Antibody variants against a class II ribonucleotide reductase

The antibody Fv studied here covers a helix, the loop leading into it and a neighbouring proline-bearing loop on a bacterial class II ribonucleotide reductase.

The target sequence, possibly a single domain, is: MQVLVLYSRQGCCLCEGLEQRLIALNLAGLGITLQVIDIDGQDVSPELKARYDLEVPVLVAQGRELPRVSPRLSSEGLFNWLHKVLVDSGLM

The starting design is: VH: QVQLVQSGAEVKKPGASVKVSCKASGYTFTSYAINWVRQAPRQGLEWMGMILPNSGSTRYAQKFKDRVTMTRDTSTSTVYMELSSLRSEDTAVYYCARLPGPYYDDDDFPYWGQGTLVTVSS VL: DIVMTQTPLSLSVTPGQPASISCRSSESLDYPGYSPVLYWYLHKPGQPPQLLIYLVSNRASGVPDRFSGSGSGTDFTLKISRVEAEDVGVYYCMQLKMAPYTFGGGTKVEIK

Backbone model:
Amino acid sequence: MQVLVLYSRQGCCLCEGLEQRLIALNLAGLGITLQVIDIDGQDVSPELKARYDLEVPVLVAQGRELPRVSPRLSSEGLFNWLHKVLVDSGLM
Amino acid sequence: QVQLVQSGAEVKKPGASVKVSCKASGYTFTSYAINWVRQAPRQGLEWMGMILPNSGSTRYAQKFKDRVTMTRDTSTSTVYMELSSLRSEDTAVYYCARLPGPYYDDDDFPYWGQGTLVTVSS
Amino acid sequence: DIVMTQTPLSLSVTPGQPASISCRSSESLDYPGYSPVLYWYLHKPGQPPQLLIYLVSNRASGVPDRFSGSGSGTDFTLKISRVEAEDVGVYYCMQLKMAPYTFGGGTKVEIK
Repeated sequence: MQVLVLYSRQGCCLCEGLEQRLIALNLAGLGITLQVIDIDGQDVSPELKARYDLEVPVLVAQGRELPRVSPRLSSEGLFNWLHKVLVDSGLM
Repeated sequence: QVQLVQSGAEVKKPGASVKVSCKASGYTFTSYAINWVRQAPRQGLEWMGMILPNSGSTRYAQKFKDRVTMTRDTSTSTVYMELSSLRSEDTAVYYCARLPGPYYDDDDFPYWGQGTLVTVSS
Repeated sequence: DIVMTQTPLSLSVTPGQPASISCRSSESLDYPGYSPVLYWYLHKPGQPPQLLIYLVSNRASGVPDRFSGSGSGTDFTLKISRVEAEDVGVYYCMQLKMAPYTFGGGTKVEIK
């Protein structure tokens, strides 16, 4: 299983909304698991926090930042977009 | 049909606790946050907090943080809001709600419970 | 916390006349690439709040086209082009940009 990382912040509606949309998908069908990292968390380096502080939500796979998710995608559109991005990036 | 059905009205004394239930049906329970909003008599609407049913993670308004606990039971698709150390100013109608998010998705349509009147009197 | 301030506190409107309600936030609700997360609700006694407008300007399903919303940054407006008897109630704006989510203080609309 490949890890899809979501950099997030508590109370950020866009961050928490994207997390919920991703959880609703069949990620196992794409061979991926979701890991959510709170950038304000105790285990996050100052460098990582500075990198994403104004950027969250950010999706990362194998150290590579993915494009921003369009807010206009349906659930099916989000699944297909994620599949295509991972394939096109050579990550699947 | 999406529905949020709340438990019935309660009368409590100051210092007691109240636990209001909100049973969800007609959608994937774990995919949407449930919010709690109250309105005291002659007052505005007030957001109390929310729960993410997939993880049980919660966010509370600072005003309620020390007195409110929100939980869920995924096997019954039910969320609970418990408010402790009740005061007369906690007399209000309490709503659970699935609120719309920042995404243009029909599945983010808002749904409200019918409301639960909690009366706190000595 | 993002404070939402509504004006006026109340309106008394002759049937068929327009009404306008202002909502101001203590900080910008803009978010690059997204609509501001700003909603308008109508609350009538004995009923749950009814969504009128989502994401600043989009009418919710079943809401008449006499309702419209606009704004950006910190300034938002709900307009009712012709007030009808069924429009009586308390109107609230609400932000969901950042928890704690907050409502405006409300605007009571009455028929004169």

All structures and outcomes are computed estimates of the interface, untested by experiment. Numbering runs sequentially along each chain. HC and LC mark the antibody's heavy and light chains, and unmarked residues are the target's. Each candidate is compared with the working design, the best so far.

The first candidate changes T to N at HC position 30, which grazes Q20, and P to F at HC position 102, which rests on C13 and L14. Predicted affinity decreases sharply. No reliable complex emerges, so contacts cannot explain the loss.

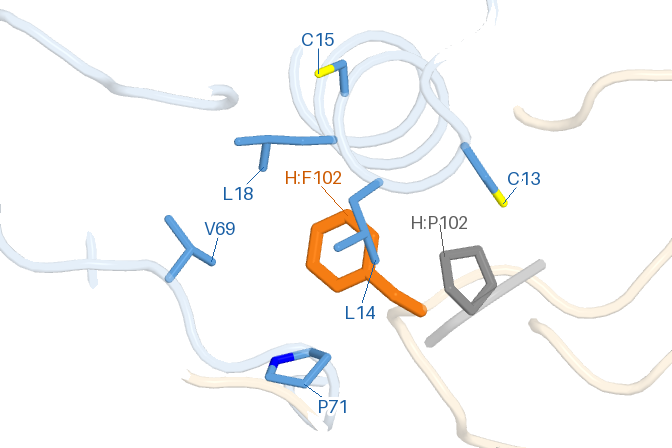
P to F at HC position 102 near C13 and L14, with the old side chain gray, the new one orange and target residues blue. Throughout, dashed lines are the polar contacts of just the one model drawn; only those that persist from model to model count as bonds in the text.

Y to F at HC position 103 alters a ring that lies against G17, L18, R21 and P71 and hydrogen-bonds to the L14 backbone. Predicted binding is essentially unchanged, and the edit is set aside. Phenylalanine occupies much the same site without that bond, suggesting the hydroxyl is dispensable.

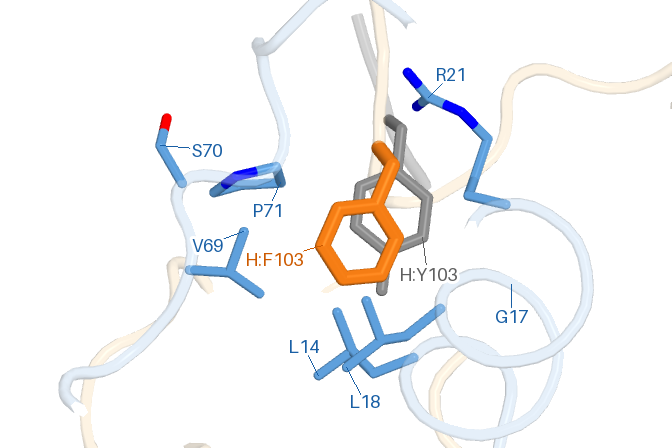
Y to F at HC position 103, among L14, L18, R21 and P71.

Next come P to S at HC position 102, over C13 and L14; M to F at LC position 98, against G11 and C12; and Y to F at LC position 101, brushing G11, C13 and E16. The modelled interaction gets much weaker. Placement is uncertain, and no single edit can be blamed.

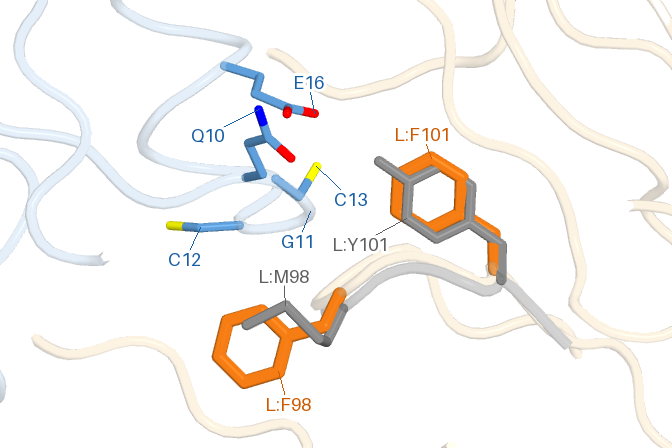
M to F at LC position 98 and Y to F at LC position 101, overlaid on the earlier pose near G11 and C13.

S to L at HC position 31 enlarges a residue that just reaches Q20 and A24. Predicted affinity holds about level, and the serine stays. Leucine settles on A24, apparently adding little.

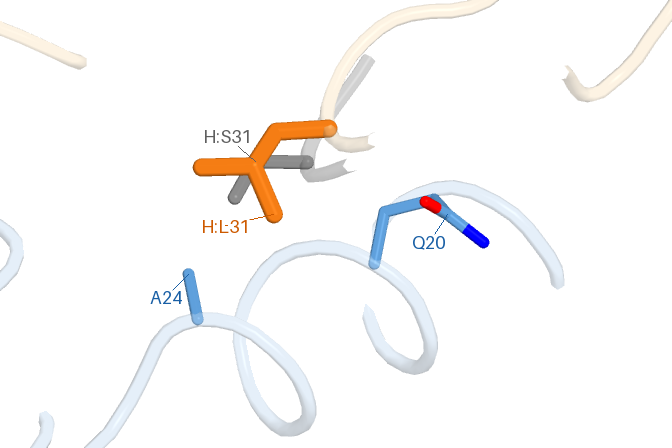
S to L at HC position 31, beside Q20 and A24.

R to L at HC position 59, which contacts Q10 and forms a salt bridge with E16, accompanies P to I at HC position 102, on C13 and L14. Predicted binding is greatly reduced. Without a dependable structure, the lost charge pair and lost proline rigidity are only possible causes.

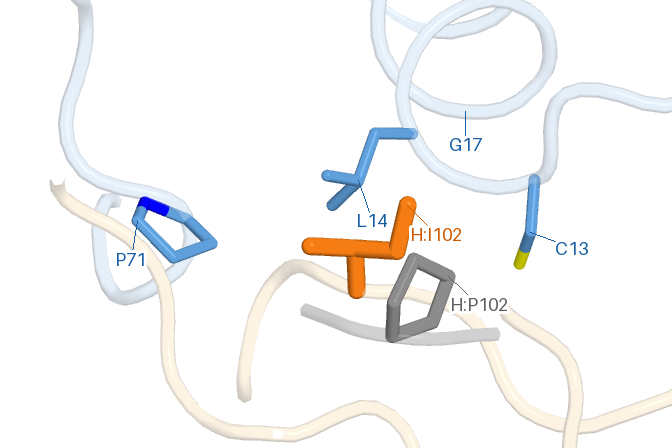
P to I at HC position 102, near C13 and L14.

Y to Q at LC position 31 replaces a ring that touches L14 and hydrogen-bonds to the V56 backbone, while V to G at LC position 37 removes a side chain grazing C13. Predicted affinity increases greatly, and both edits enter the working design. Glutamine keeps only the L14 contact, and glycine makes no lasting one. Relief of crowding is conceivable, but the contacts do not explain the gain.

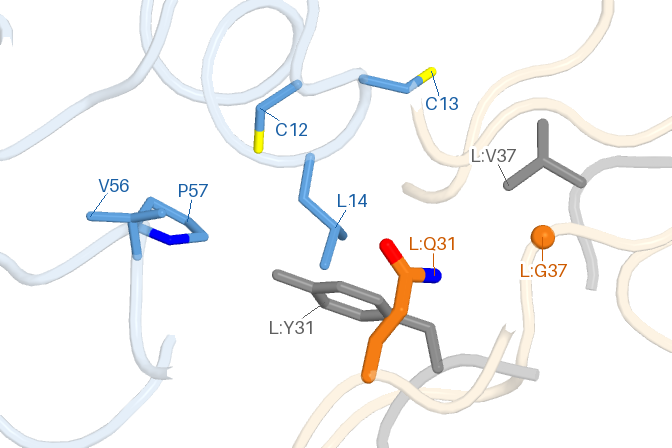
Y to Q at LC position 31 and V to G at LC position 37, around C13, L14 and V56.

Another candidate combines R to S at HC position 59, the partner of E16; Y to F at HC position 104, which touches R72 and bonds backbone to backbone with P71; and Y to V at LC position 34, which meets L14 and P71 and bonds to the V69 backbone. The modelled interaction becomes far weaker. The antibody shifts, losing the salt bridge, the V69 bond and the bond from HC Y103 to L14, losses that plausibly add up.

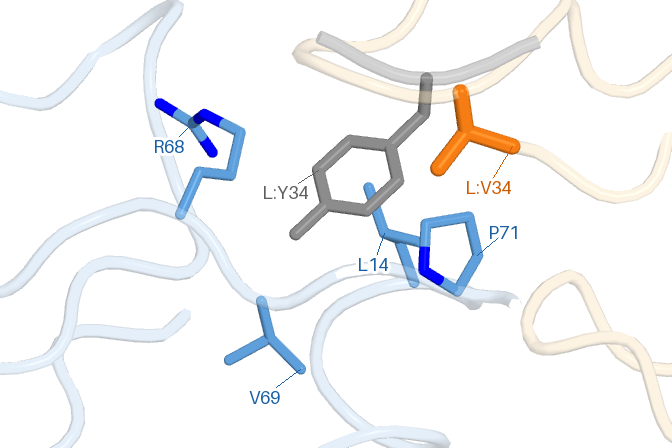
Y to V at LC position 34, beside L14, V69 and P71.

L to H at HC position 52 and G to Y at LC position 33 alter residues that skim E16 and R68 respectively, alongside P to M at HC position 102, on C13 and L14. Predicted binding is reduced. Yet histidine reaches Q20, tyrosine lies on R68, and methionine keeps the proline's partners. Proline may supply a loop shape that contact alone cannot replace.

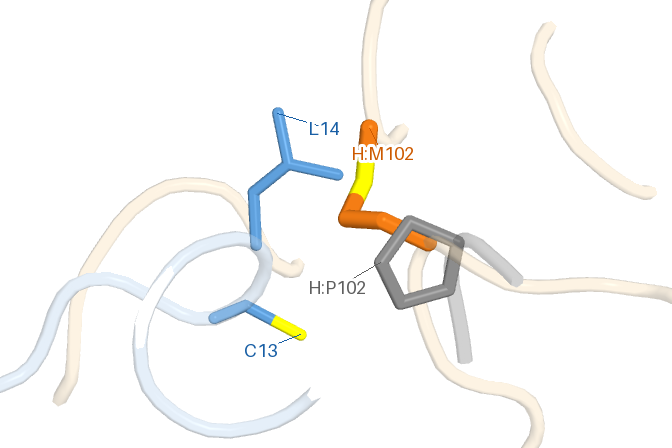
P to M at HC position 102, with C13 and L14.

L to M at LC position 96 concerns a residue in marginal contact with C13. Predicted binding is improved, and the working design adopts the edit. Methionine packs against C13, probably because its flexible, unbranched chain reaches the cysteine more easily.

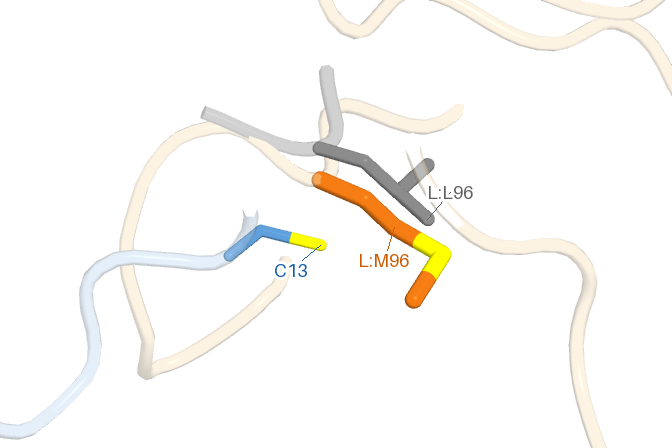
L to M at LC position 96, next to C13.

P to Y at LC position 32, which grazes R68, is paired with Y to D at LC position 34, the ring engaging L14, V69 and P71. Predicted affinity decreases. The new tyrosine contacts E55 and R68, and aspartate forms a salt bridge with R72, but hydrogen bonds to the backbones of L14, V69 and P71 disappear. The added contacts seem insufficient compensation.

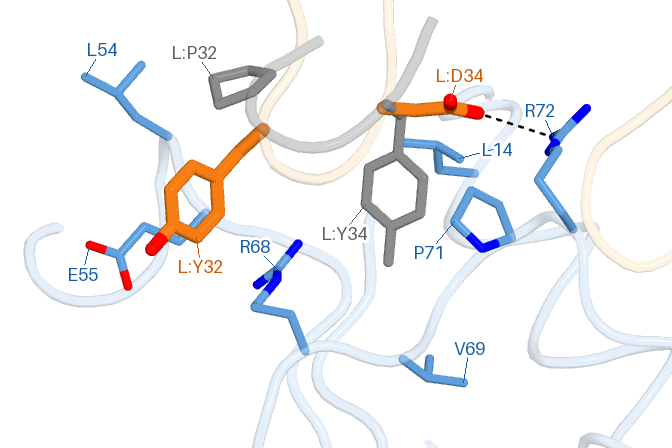
P to Y at LC position 32 and Y to D at LC position 34, near E55, R68 and R72.

Y to W at HC position 104, on P71 and R72, comes with D to E at HC position 107, which brushes S75. The modelled interaction gets weaker. Glutamate finds no stable partner, and tryptophan loses the P71 backbone bond and only skims R72 and L73, perhaps because the larger ring seats poorly.

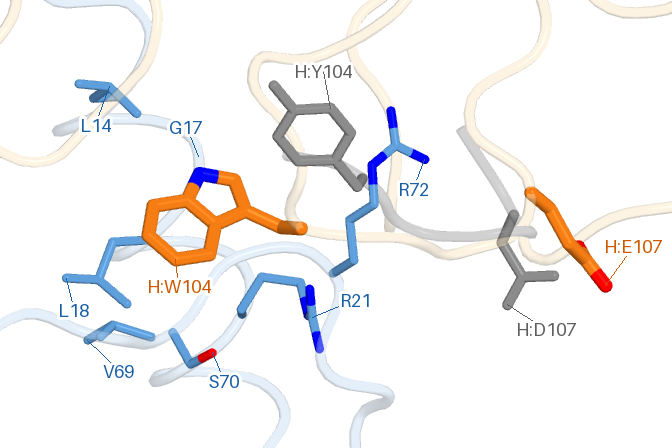
Y to W at HC position 104 and D to E at HC position 107, with the old binder overlaid on the new pose near R21 and R72.

Y to R at HC position 103 exchanges the ring among L14, G17, L18, R21 and P71 for a charged chain. A large decrease in predicted affinity follows. No trustworthy arrangement is found, though a positive charge probably suits this mostly nonpolar site beside R21 poorly.

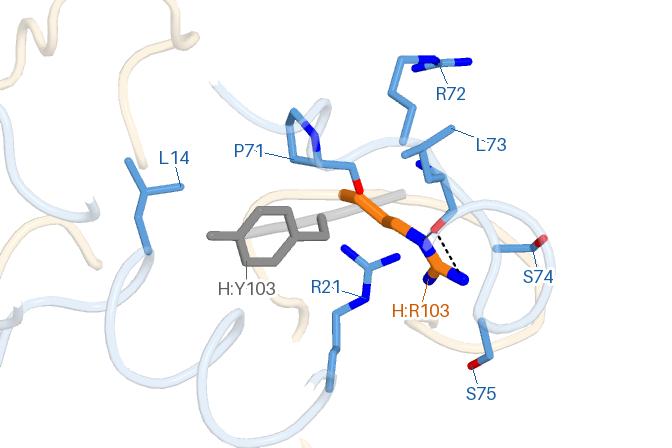
Y to R at HC position 103, with L14, R21 and P71.

Q to Y at LC position 31 restores the original residue beside L14, together with K to R at LC position 97, whose backbone bonds to that of C13. Predicted binding is strongly reduced, and the complex is poorly defined. This fits a preference for glutamine, although neither edit is isolated.

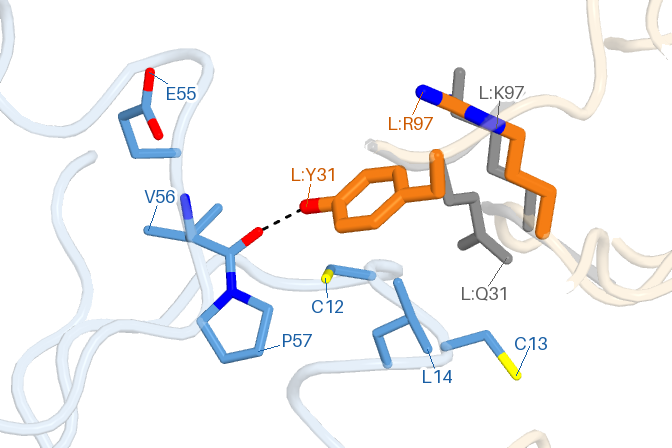
Q to Y at LC position 31 and K to R at LC position 97, around C13, L14 and V56.

Y to L at LC position 34 replaces the ring that touches L14 and P71 and bonds to V69. Predicted binding is about the same, and tyrosine is retained. Leucine rests on P71 and R72 while LC P32 gains E55 and R68, possibly offsetting the lost bond.

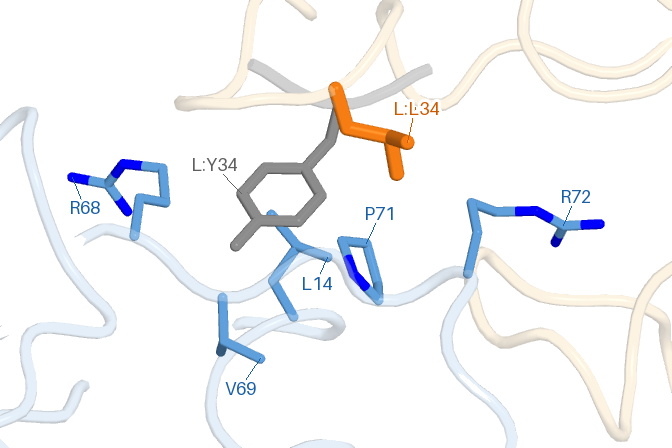
Y to L at LC position 34, near V69, P71 and R72.

Y to Q at HC position 104, on P71 and R72, joins M to Y at LC position 96 and K to M at LC position 97, both in contact with C13. The modelled interaction weakens greatly. The backbone bonds survive and tyrosine still meets C13, but glutamine does not pack on P71 or R72, which may account for part of the loss.

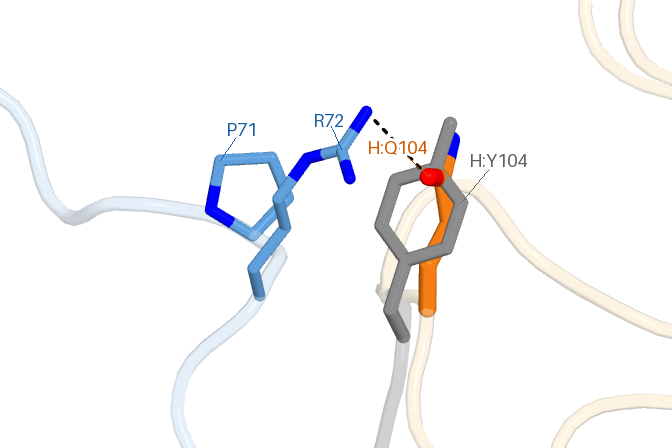
Y to Q at HC position 104, beside P71 and R72.

A further candidate carries S to Y at HC position 31, lightly touching Q20 and A24; L to D at HC position 52, skimming E16 and Q20; and Y to F at HC position 103, between the helix and P71. Predicted affinity falls steeply, leaving no credible pose. Since phenylalanine alone was tolerated, suspicion falls on the bulky tyrosine or on aspartate repelling E16.

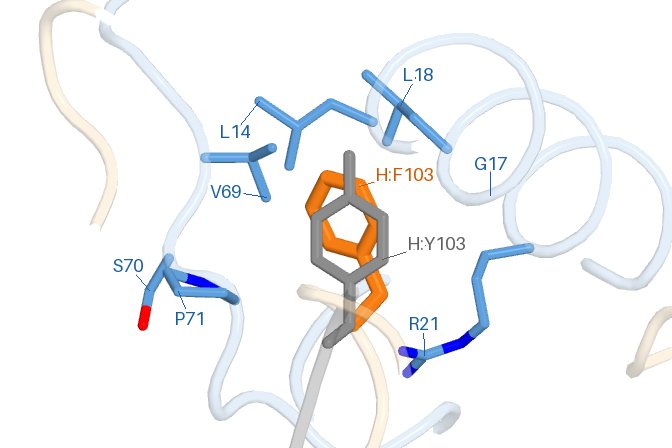
Y to F at HC position 103, with G17, L18 and P71.

S to L at HC position 31, near Q20 and A24, and Y to F at HC position 103, between the helix and P71, are combined with S to P at LC position 35, which has no consistent target contact. Predicted affinity increases, and all three edits are kept. Leucine covers A24, phenylalanine preserves the ring's packing, the new proline grazes P71, and HC P102 gains G17. The HC edits were individually neutral in the starting design, so loop stiffening by proline or a joint effect may be responsible.

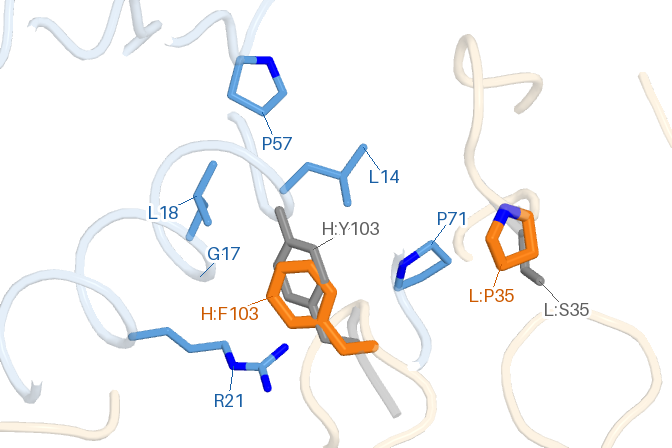
Y to F at HC position 103 and S to P at LC position 35, around L14, R21 and P71.

This candidate is the best overall, with a confidently modelled interface and predicted binding greatly improved over the start: VH: QVQLVQSGAEVKKPGASVKVSCKASGYTFTLYAINWVRQAPRQGLEWMGMILPNSGSTRYAQKFKDRVTMTRDTSTSTVYMELSSLRSEDTAVYYCARLPGPFYDDDDFPYWGQGTLVTVSS VL: DIVMTQTPLSLSVTPGQPASISCRSSESLDQPGYPPGLYWYLHKPGQPPQLLIYLVSNRASGVPDRFSGSGSGTDFTLKISRVEAEDVGVYYCMQMKMAPYTFGGGTKVEIK

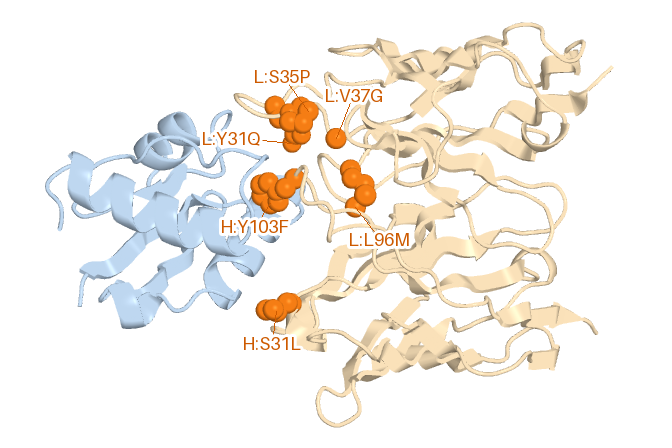
The final complex, with the target pale blue, the binder pale orange and side chains that differ from the start as orange spheres.

The predictions favor an aromatic ring at HC position 103, with or without a hydroxyl, flanked by HC P102 on the helix and HC Y104 on P71 and R72. They favor HC R59 opposite E16, flexible methionine at LC position 96 against C13, and tyrosine or leucine at LC position 34 on P71. The backbones of LC K97 and LC A99 hold C13 and G11, with LC M98 packed between them, and the smaller LC Q31 and LC G37 are preferred as a pair. Arginine at HC position 103 is the clearest thing to avoid. On the less direct evidence of combined edits, the predictions also disfavor replacing HC P102 or HC Y104, removing the E16 salt bridge, and trading hydrogen bonds to the target's backbone for extra side-chain contacts.